Designing a minibinder against an Ignisphaera SWIM-type domain protein

How does a small helical protein grip a surface where greasy side chains lie among hydroxyls, charges and exposed backbone? Covering nonpolar atoms is generally favorable, but a polar group stripped of its water needs a new partner. That is the problem at this site on a SWIM-type domain-containing protein from Ignisphaera, where helices, strands and loops meet.

Target sequence: MRFIELIDSDSGMKFYVYRGVDHDYIVSPCRMCTCKDFIVNFIGRKREYPCYHVVGFFIAIKENKIYRLYTTSDRIISVITEISYQGYSQTLRKLFKKSS

Starting minibinder, 94 residues: GLSLKEVLKEMLFIIENYDGLSDDIKKFVRRLFNKLIENSKNIKKISKKEGKIIKDRIYVLLQMIIDFLVKMSKDKSKTKELRESLEDVLDKLQ

Co-folded model of the target and the binder:
Amino acid sequence: MRFIELIDSDSGMKFYVYRGVDHDYIVSPCRMCTCKDFIVNFIGRKREYPCYHVVGFFIAIKENKIYRLYTTSDRIISVITEISYQGYSQTLRKLFKKSS
Amino acid sequence: GLSLKEVLKEMLFIIENYDGLSDDIKKFVRRLFNKLIENSKNIKKISKKEGKIIKDRIYVLLQMIIDFLVKMSKDKSKTKELRESLEDVLDKLQ
């Protein structure tokens, strides 16, 4: 499961994350990504096309391959903060391990 | 310009005082921004290059949050003002 929709059960705030092997990214539908390629090449150097993750997200939406996960505010805030400051989220991985 | 902490605090003030958002949304944003501010203490302890990477990610994140808040606003007549106010602060990020 590569693209995940995180939904806060209380507020309805939602975020989309790309779960990579070594790096995670926050993405928005057909718009933005926190990855280096998007920031440096699309925003910075004005490349005509966005990063792989934005394109992949559009395809995943069209193919209904987004994993929806309702969870707590604290867990979502941890995921978003970890990706922002570290580029990956251990909390995100723990969310998938609890299926035991 | 403004530091990351100053940007987050000023944006949060605007969001908290905007009447078009539910209390649950405001509570979530408050918690998220406070967590981002708490972690911003570590930017001073890392390289200038790594600090810029983090700020660039948070810049993009904050744009996503603005988009969401504008979409979720109950008062559609004031969403342009909300967006412009938040973007004006965000664009001052050093």

The binder approaches with its second and third helices. Each mutant is made from the working design, the best so far, and compared with it. All structures and binding changes here are computed predictions, not observations.

Is I54T/Q63R a gain-of-affinity pair of substitutions? Prediction: yes, affinity improves. On binder helix 3, the smaller, polar Thr54 still meets target Tyr85, and Arg63 still meets target Met32. Binder Asp67 trades its salt bridge with target Arg31 for contact with target Cys30. These contacts do not explain the gain, and neither substitution can be credited alone. Both enter the working design.

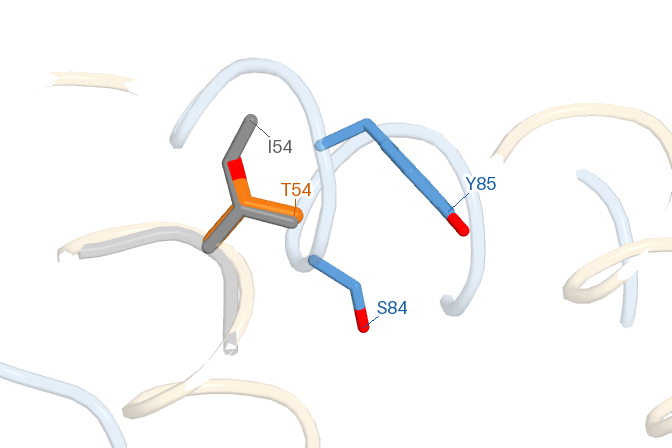
I54T beside target Ser84 and Tyr85, with the old side chain gray, the new one orange and target residues blue. Dashes in these pictures mark polar contacts in a single prediction; only those that persist from model to model count as bonds in the text.

Would L36K/M64W hurt how this binder sticks to the target? Prediction: yes, badly. Binder Met64 lies across target Ile26, Val27, Ser28, Met32 and Cys33; tryptophan keeps only Ser28, adding a hydrogen bond there and reaching Phe15. On helix 2, Lys36 exchanges leucine's contacts with target Thr81 and Tyr85 for hydrogen bonds to Ser84 and the Ile80 backbone. The new bonds apparently cannot repay the lost fit, and the pair is dropped.

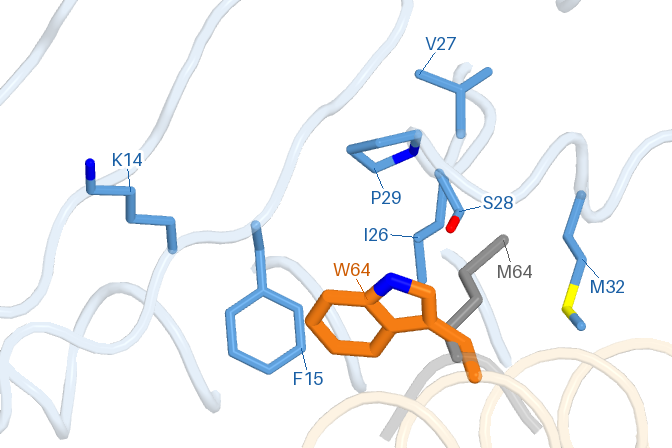
M64W among target Phe15, Ile26, Val27, Ser28 and Met32.

Is the S40F mutant a gain or a loss for binding? Prediction: seemingly neither, a wash. Binder position 40, on helix 2, hydrogen-bonds to target Tyr85 through its backbone, so the bond can survive a new side chain. Phenylalanine also leans on that tyrosine, while binder Ile58 loses target Ser84. Serine stays.

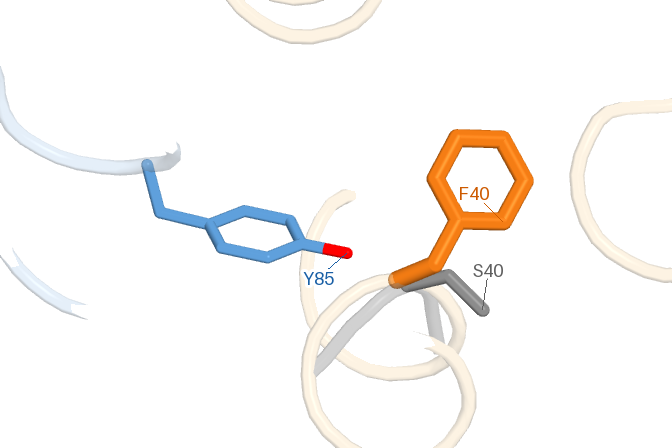
S40F next to target Tyr85.

Does I25V/L32Y hold the target more firmly than the working design does? Prediction: no, about as firmly. On helix 2, Val25 settles against target Ser11, and Tyr32 covers target Ile77 and Ile80 as leucine did, suggesting room for a ring. Binder Leu36 loses its contacts while others form elsewhere. Neither substitution is kept.

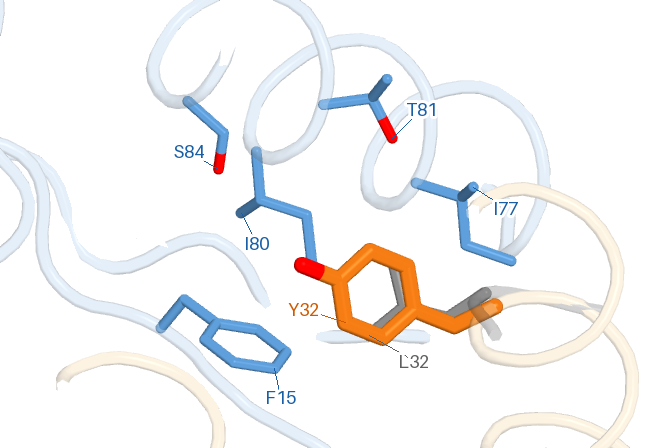
L32Y with target Phe15, Ile77, Ile80, Thr81 and Ser84.

For binding, is L32V/L61V an upgrade or a downgrade? Prediction: a downgrade. Binder Leu32 reaches target Ile77 and Ile80 from helix 2, and binder Leu61 reaches target Phe15 and Ile80 from helix 3. The valines, each a carbon shorter, only graze the target. This nonpolar patch probably needs that reach, though the two effects cannot be separated. Both leucines stay.

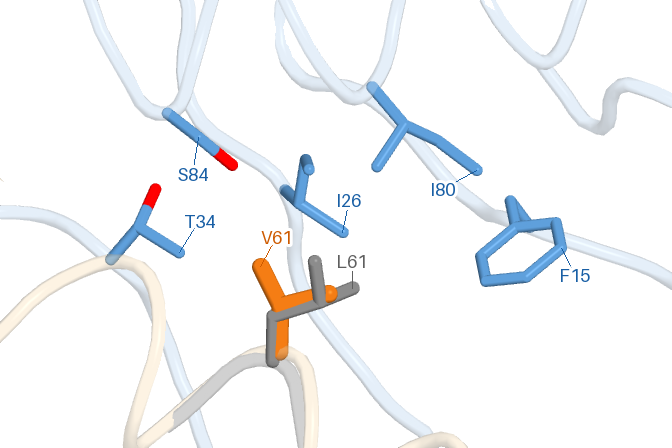
L61V with target Phe15, Ile26, Thr34, Ile80 and Ser84.

Is N39V a gain-of-affinity substitution? Prediction: no, affinity is essentially unchanged. Valine on helix 2 touches target Tyr85 as asparagine did. Binder Asn42 and Ile46 gain contact with that ring while binder Leu36 and Ser40 lose their hydrogen bonds to it, perhaps an even exchange. Asparagine remains.

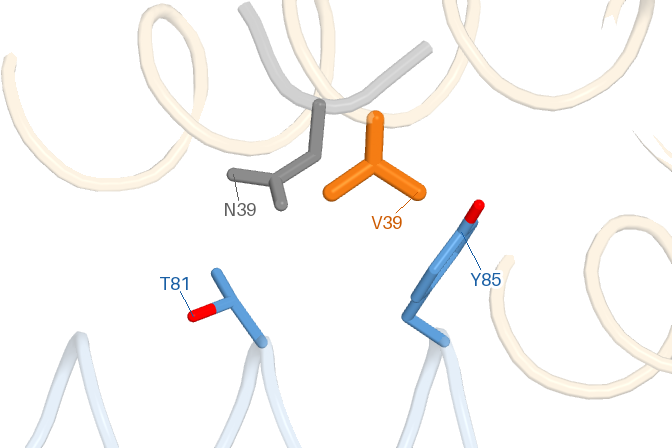
N39V near target Thr81 and Tyr85.

Would D56E weaken the binder's grip? Prediction: no, likely no real effect. Glutamate lengthens this helix 3 side chain while preserving both its charge and its contact with target Ile39. The extra carbon finds no new partner, and aspartate stays.

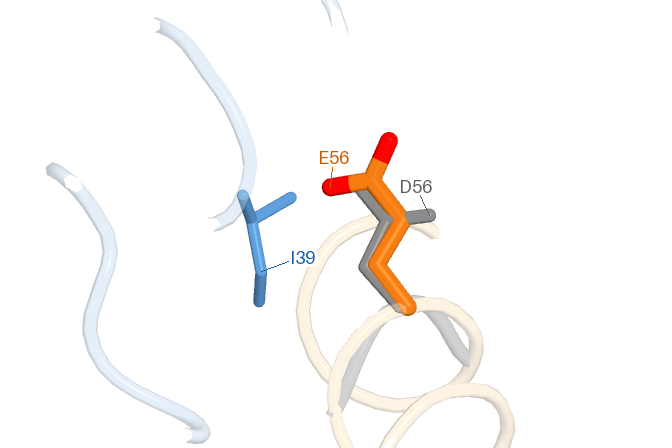
D56E beside target Ile39.

Does F28M count as a gain or a loss for binding? Prediction: seemingly a wash. Binder Phe28, on helix 2, spans target Asp8, Met13, Phe15, Ser73, Ile76 and Ile77. Methionine retains all but Phe15, which binder Leu32 picks up. A flexible nonpolar chain can apparently stand in for the ring, but it is not adopted.

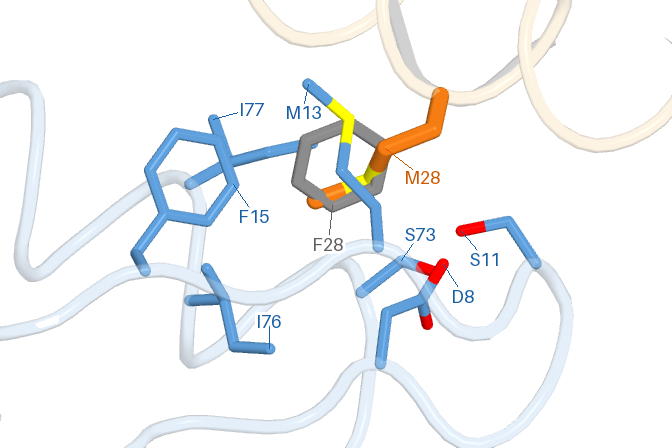
F28M among target Asp8, Met13, Phe15, Ser73, Ile76 and Ile77.

Does D24V/I65Q leave the target more firmly bound? Prediction: no, just as firmly. On helix 2, Val24 keeps aspartate's contact with target Ser11 but gives up Asp10. On helix 3, Gln65 rests against target Phe15 as isoleucine did. Both positions seem to tolerate a change in polarity, and the working design stands.

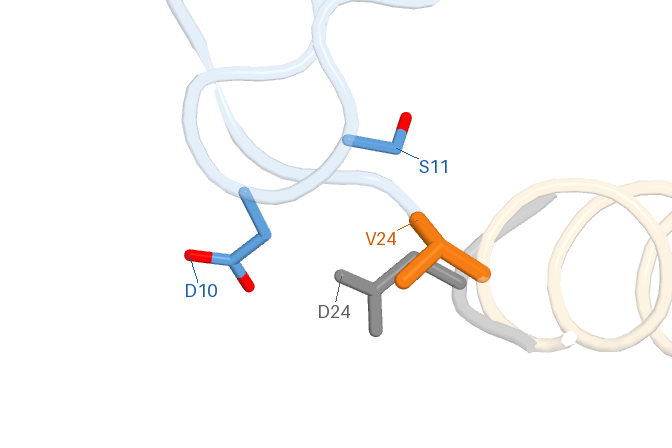
D24V beside target Asp10 and Ser11.

Is D24N an upgrade or a downgrade for binding? Prediction: neither, a sideways move. Asparagine stays against the target's Asp10 and Ser11 loop, removes a negative charge and adds a hydrogen bond to the Asp10 backbone. That bond may merely replace one with water. The binder keeps its aspartate.

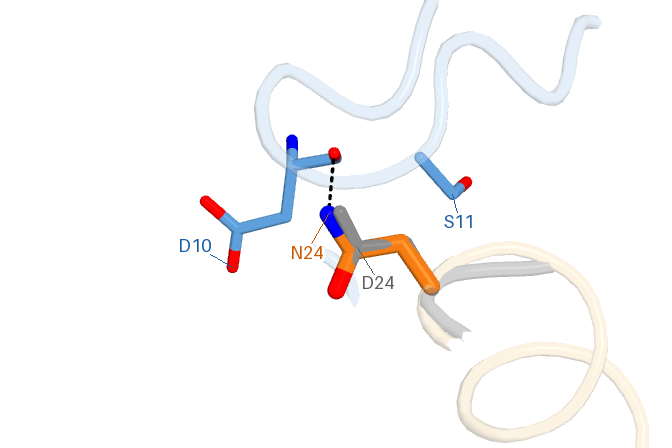
D24N beside target Asp10 and Ser11.

Does L32F/R57W raise affinity? Prediction: no, it reduces affinity sharply. Binder Phe32 preserves leucine's contacts with target Ile77 and Ile80. On helix 3, Trp57 loses arginine's hydrogen bond to the target Ser84 backbone, bonding instead to the Thr34 backbone and touching Ile39. Binder Lys35 and Leu36 also let go of target Thr81. The added bulk may unsettle how the helices sit, and the pair is discarded.

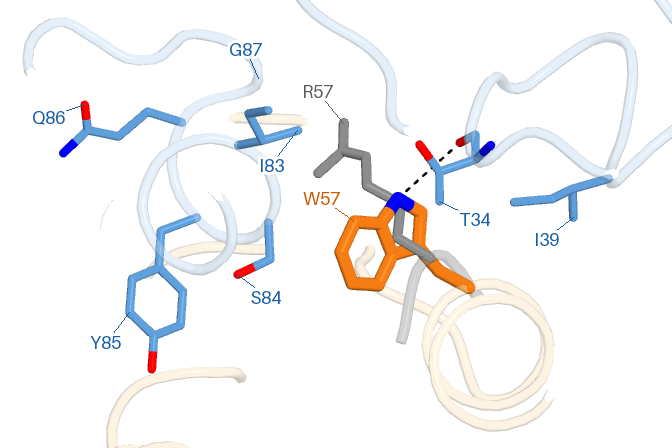
R57W with target Thr34, Ile39, Ser84 and Tyr85.

Would M64I hurt binding? Prediction: yes, it is expected to hurt. At binder position 64, isoleucine retains target Ile26, Ser28 and Met32 but misses Val27 and Cys33. Both side chains are nonpolar, so shape is the likely issue: unbranched methionine can follow these strands farther than isoleucine, which branches near the backbone. Methionine stays.

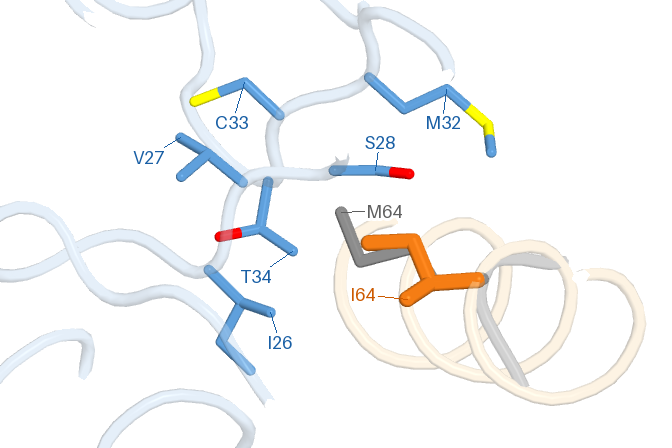
M64I among target Ile26, Val27, Ser28, Met32 and Cys33.

Is the F68Q mutant a gain or a loss for binding? Prediction: seemingly a gain. Binder Phe68, on helix 3, touches only target Met13. Glutamine keeps that contact, reaches target Lys14 and hydrogen-bonds to its backbone, while binder Leu69 and Met72 also close on Met13. An amide plausibly suits this strand because it can satisfy backbone groups that a phenyl ring cannot. F68Q joins the working design.

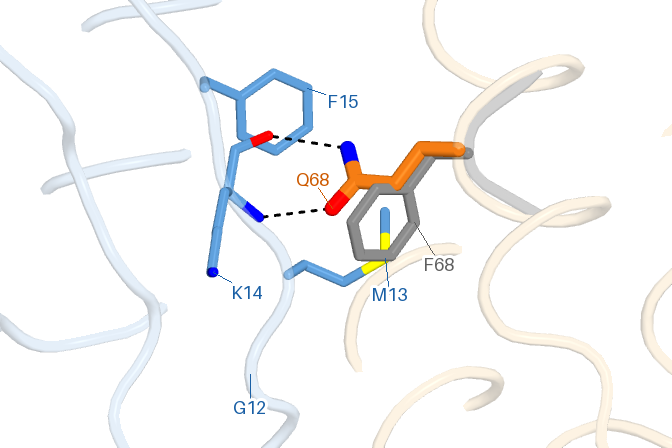
F68Q alongside target Gly12, Met13, Lys14 and Phe15.

Does L32F/T54S hold the target more firmly than this working design does? Prediction: no, about as firmly. Binder Phe32 adds target Phe15 to leucine's contacts, and binder Ser54 adds a hydrogen bond to the target Tyr85 backbone, while binder Val60 loses target Cys33. Neither substitution is kept. Tolerance of Phe32 here points to Trp57 as the likelier trouble in L32F/R57W.

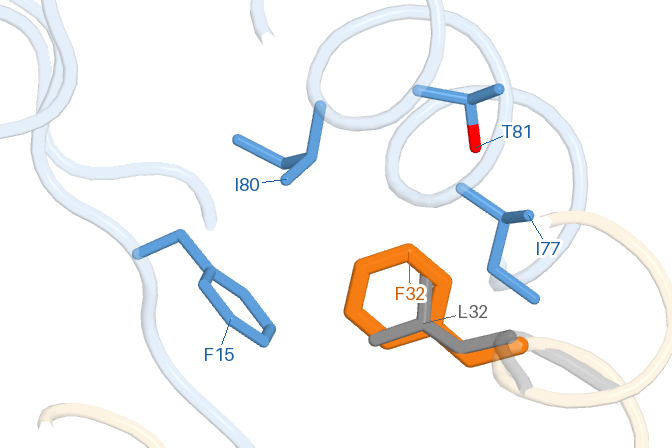
L32F with target Phe15, Ile77, Ile80 and Thr81.

For binding, is R31D/I43L an upgrade or a downgrade? Prediction: a sideways move. On helix 2, binder Arg31 formed a salt bridge with target Asp74 in the starting design but now only brushes it, which may explain why reversing the charge matters little. Binder Leu43 meets target Tyr85 as isoleucine did. The working design is unchanged.

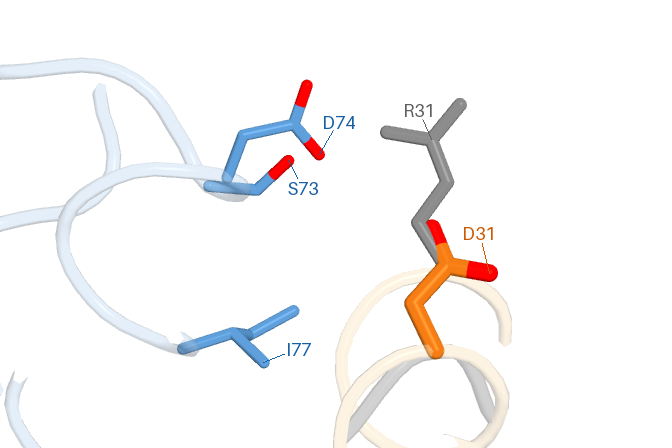
R31D near target Ser73, Asp74 and Ile77.

Is L36N/R57L a gain-of-affinity pair? Prediction: no, it reduces affinity. Binder Asn36 scarcely reaches target Thr81 and Tyr85, and the backbone hydrogen bonds from binder positions 36 and 40 to Tyr85 disappear. Binder Leu57 still touches target Thr34 and Ser84 but cannot make arginine's hydrogen bond. Either substitution could be responsible, and both are set aside.

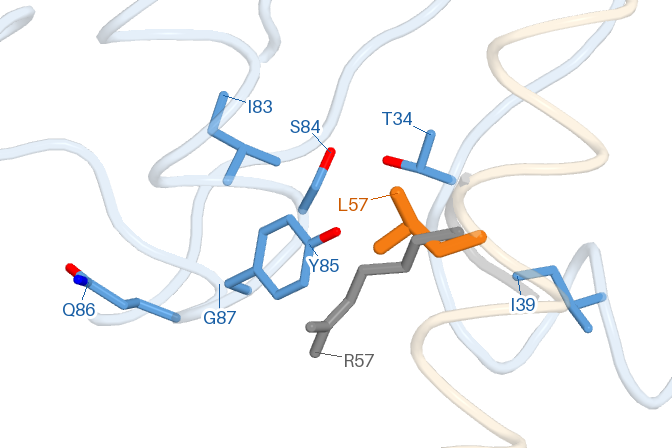
R57L with target Thr34, Ile39, Ser84 and Tyr85.

Would Q68E hurt how the binder sticks? Prediction: yes, it should hurt. Binder Glu68 keeps target Met13 but loses Lys14, including the backbone hydrogen bond. Glutamate has nearly glutamine's shape, yet its charged side chain cannot donate a hydrogen bond, suggesting that this strand wants a donor. Glutamine stays.

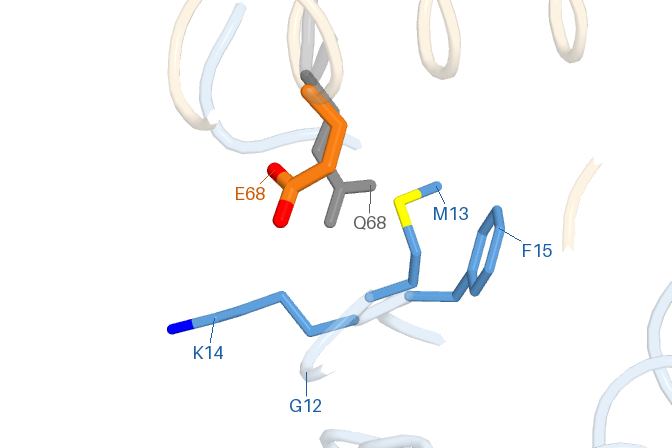
Q68E alongside target Gly12, Met13, Lys14 and Phe15.

Is F28V/D67F a gain or a loss for binding? Prediction: seemingly neither. Binder Val28 retains only target Met13 from phenylalanine's broad footprint, while Phe67 on helix 3 extends from target Cys30 to Pro29. Binder Ile25 and Val29 also reach Met13. These additions may offset the lost ring, or the ring may matter less than its footprint suggests. The pair is not adopted.

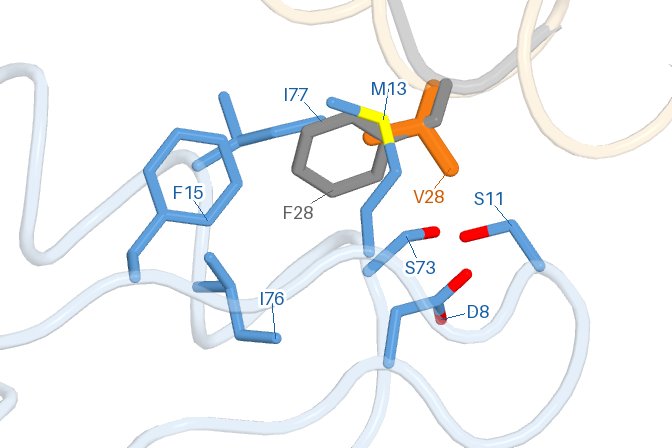
F28V among target Asp8, Met13, Phe15, Ser73, Ile76 and Ile77.

Does D67K/Q68Y leave the target more firmly bound? Prediction: no, just as firmly. Binder Lys67 keeps target Cys30 and adds Met32. Binder Tyr68 preserves the hydrogen bond to the target Lys14 backbone, consistent with a preference for a donor, which tyrosine's hydroxyl supplies. The working design stands.

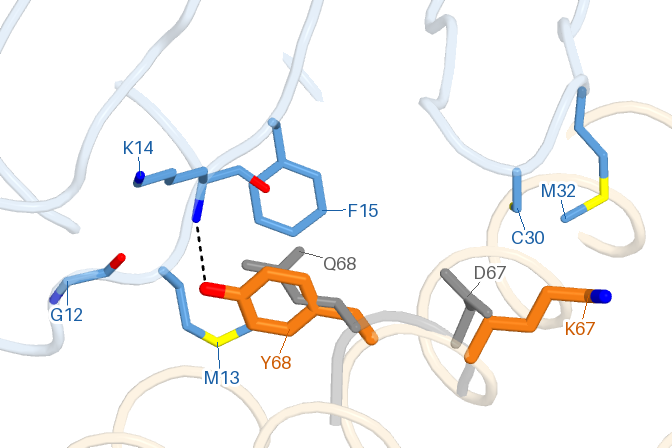
Q68Y and D67K with target Met13, Lys14, Cys30 and Met32.

The best design overall carries I54T/Q63R/F68Q. It is predicted to bind far better than the start, and its interface is modelled with confidence.

Final sequence: GLSLKEVLKEMLFIIENYDGLSDDIKKFVRRLFNKLIENSKNIKKISKKEGKITKDRIYVLLRMIIDQLVKMSKDKSKTKELRESLEDVLDKLQ

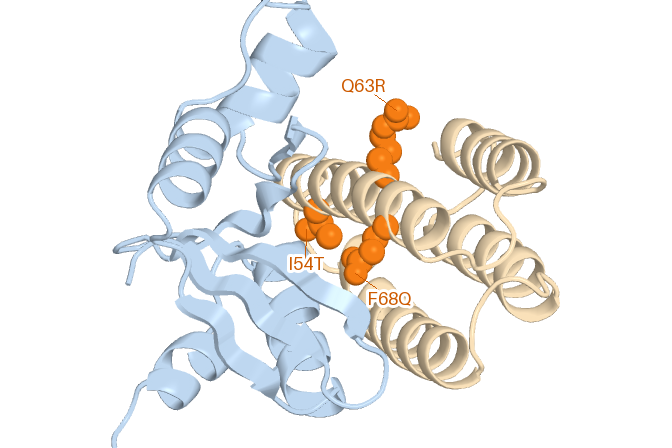
The final complex, with the target pale blue, the binder pale orange and the I54T/Q63R/F68Q side chains as orange spheres.

What, then, does this target want? On binder helix 3, the predictions most clearly favor a hydrogen-bond donor such as glutamine at 68, facing the target Lys14 backbone, and flexible methionine at 64, lying across the target's strands. Thr54 and Arg63 are favored as a pair. Paired substitutions also support keeping at least leucine's nonpolar reach at binder positions 32 and 61 around target Ile80, binder Leu36 beside target Thr81 and Tyr85, and binder Arg57 bonded to the target Ser84 backbone.

The predictions disfavor glutamate at binder position 68 and isoleucine at 64, along with the pairs L32V/L61V and L36N/R57L and, most strongly, L36K/M64W and L32F/R57W. Binder positions 24, 25, 28, 31, 39, 40, 43, 56, 65 and 67 tolerate the substitutions tried. An extra contact or hydrogen bond often brings no predicted benefit, so the favored approach is to satisfy the target's backbone while preserving the nonpolar fit around it.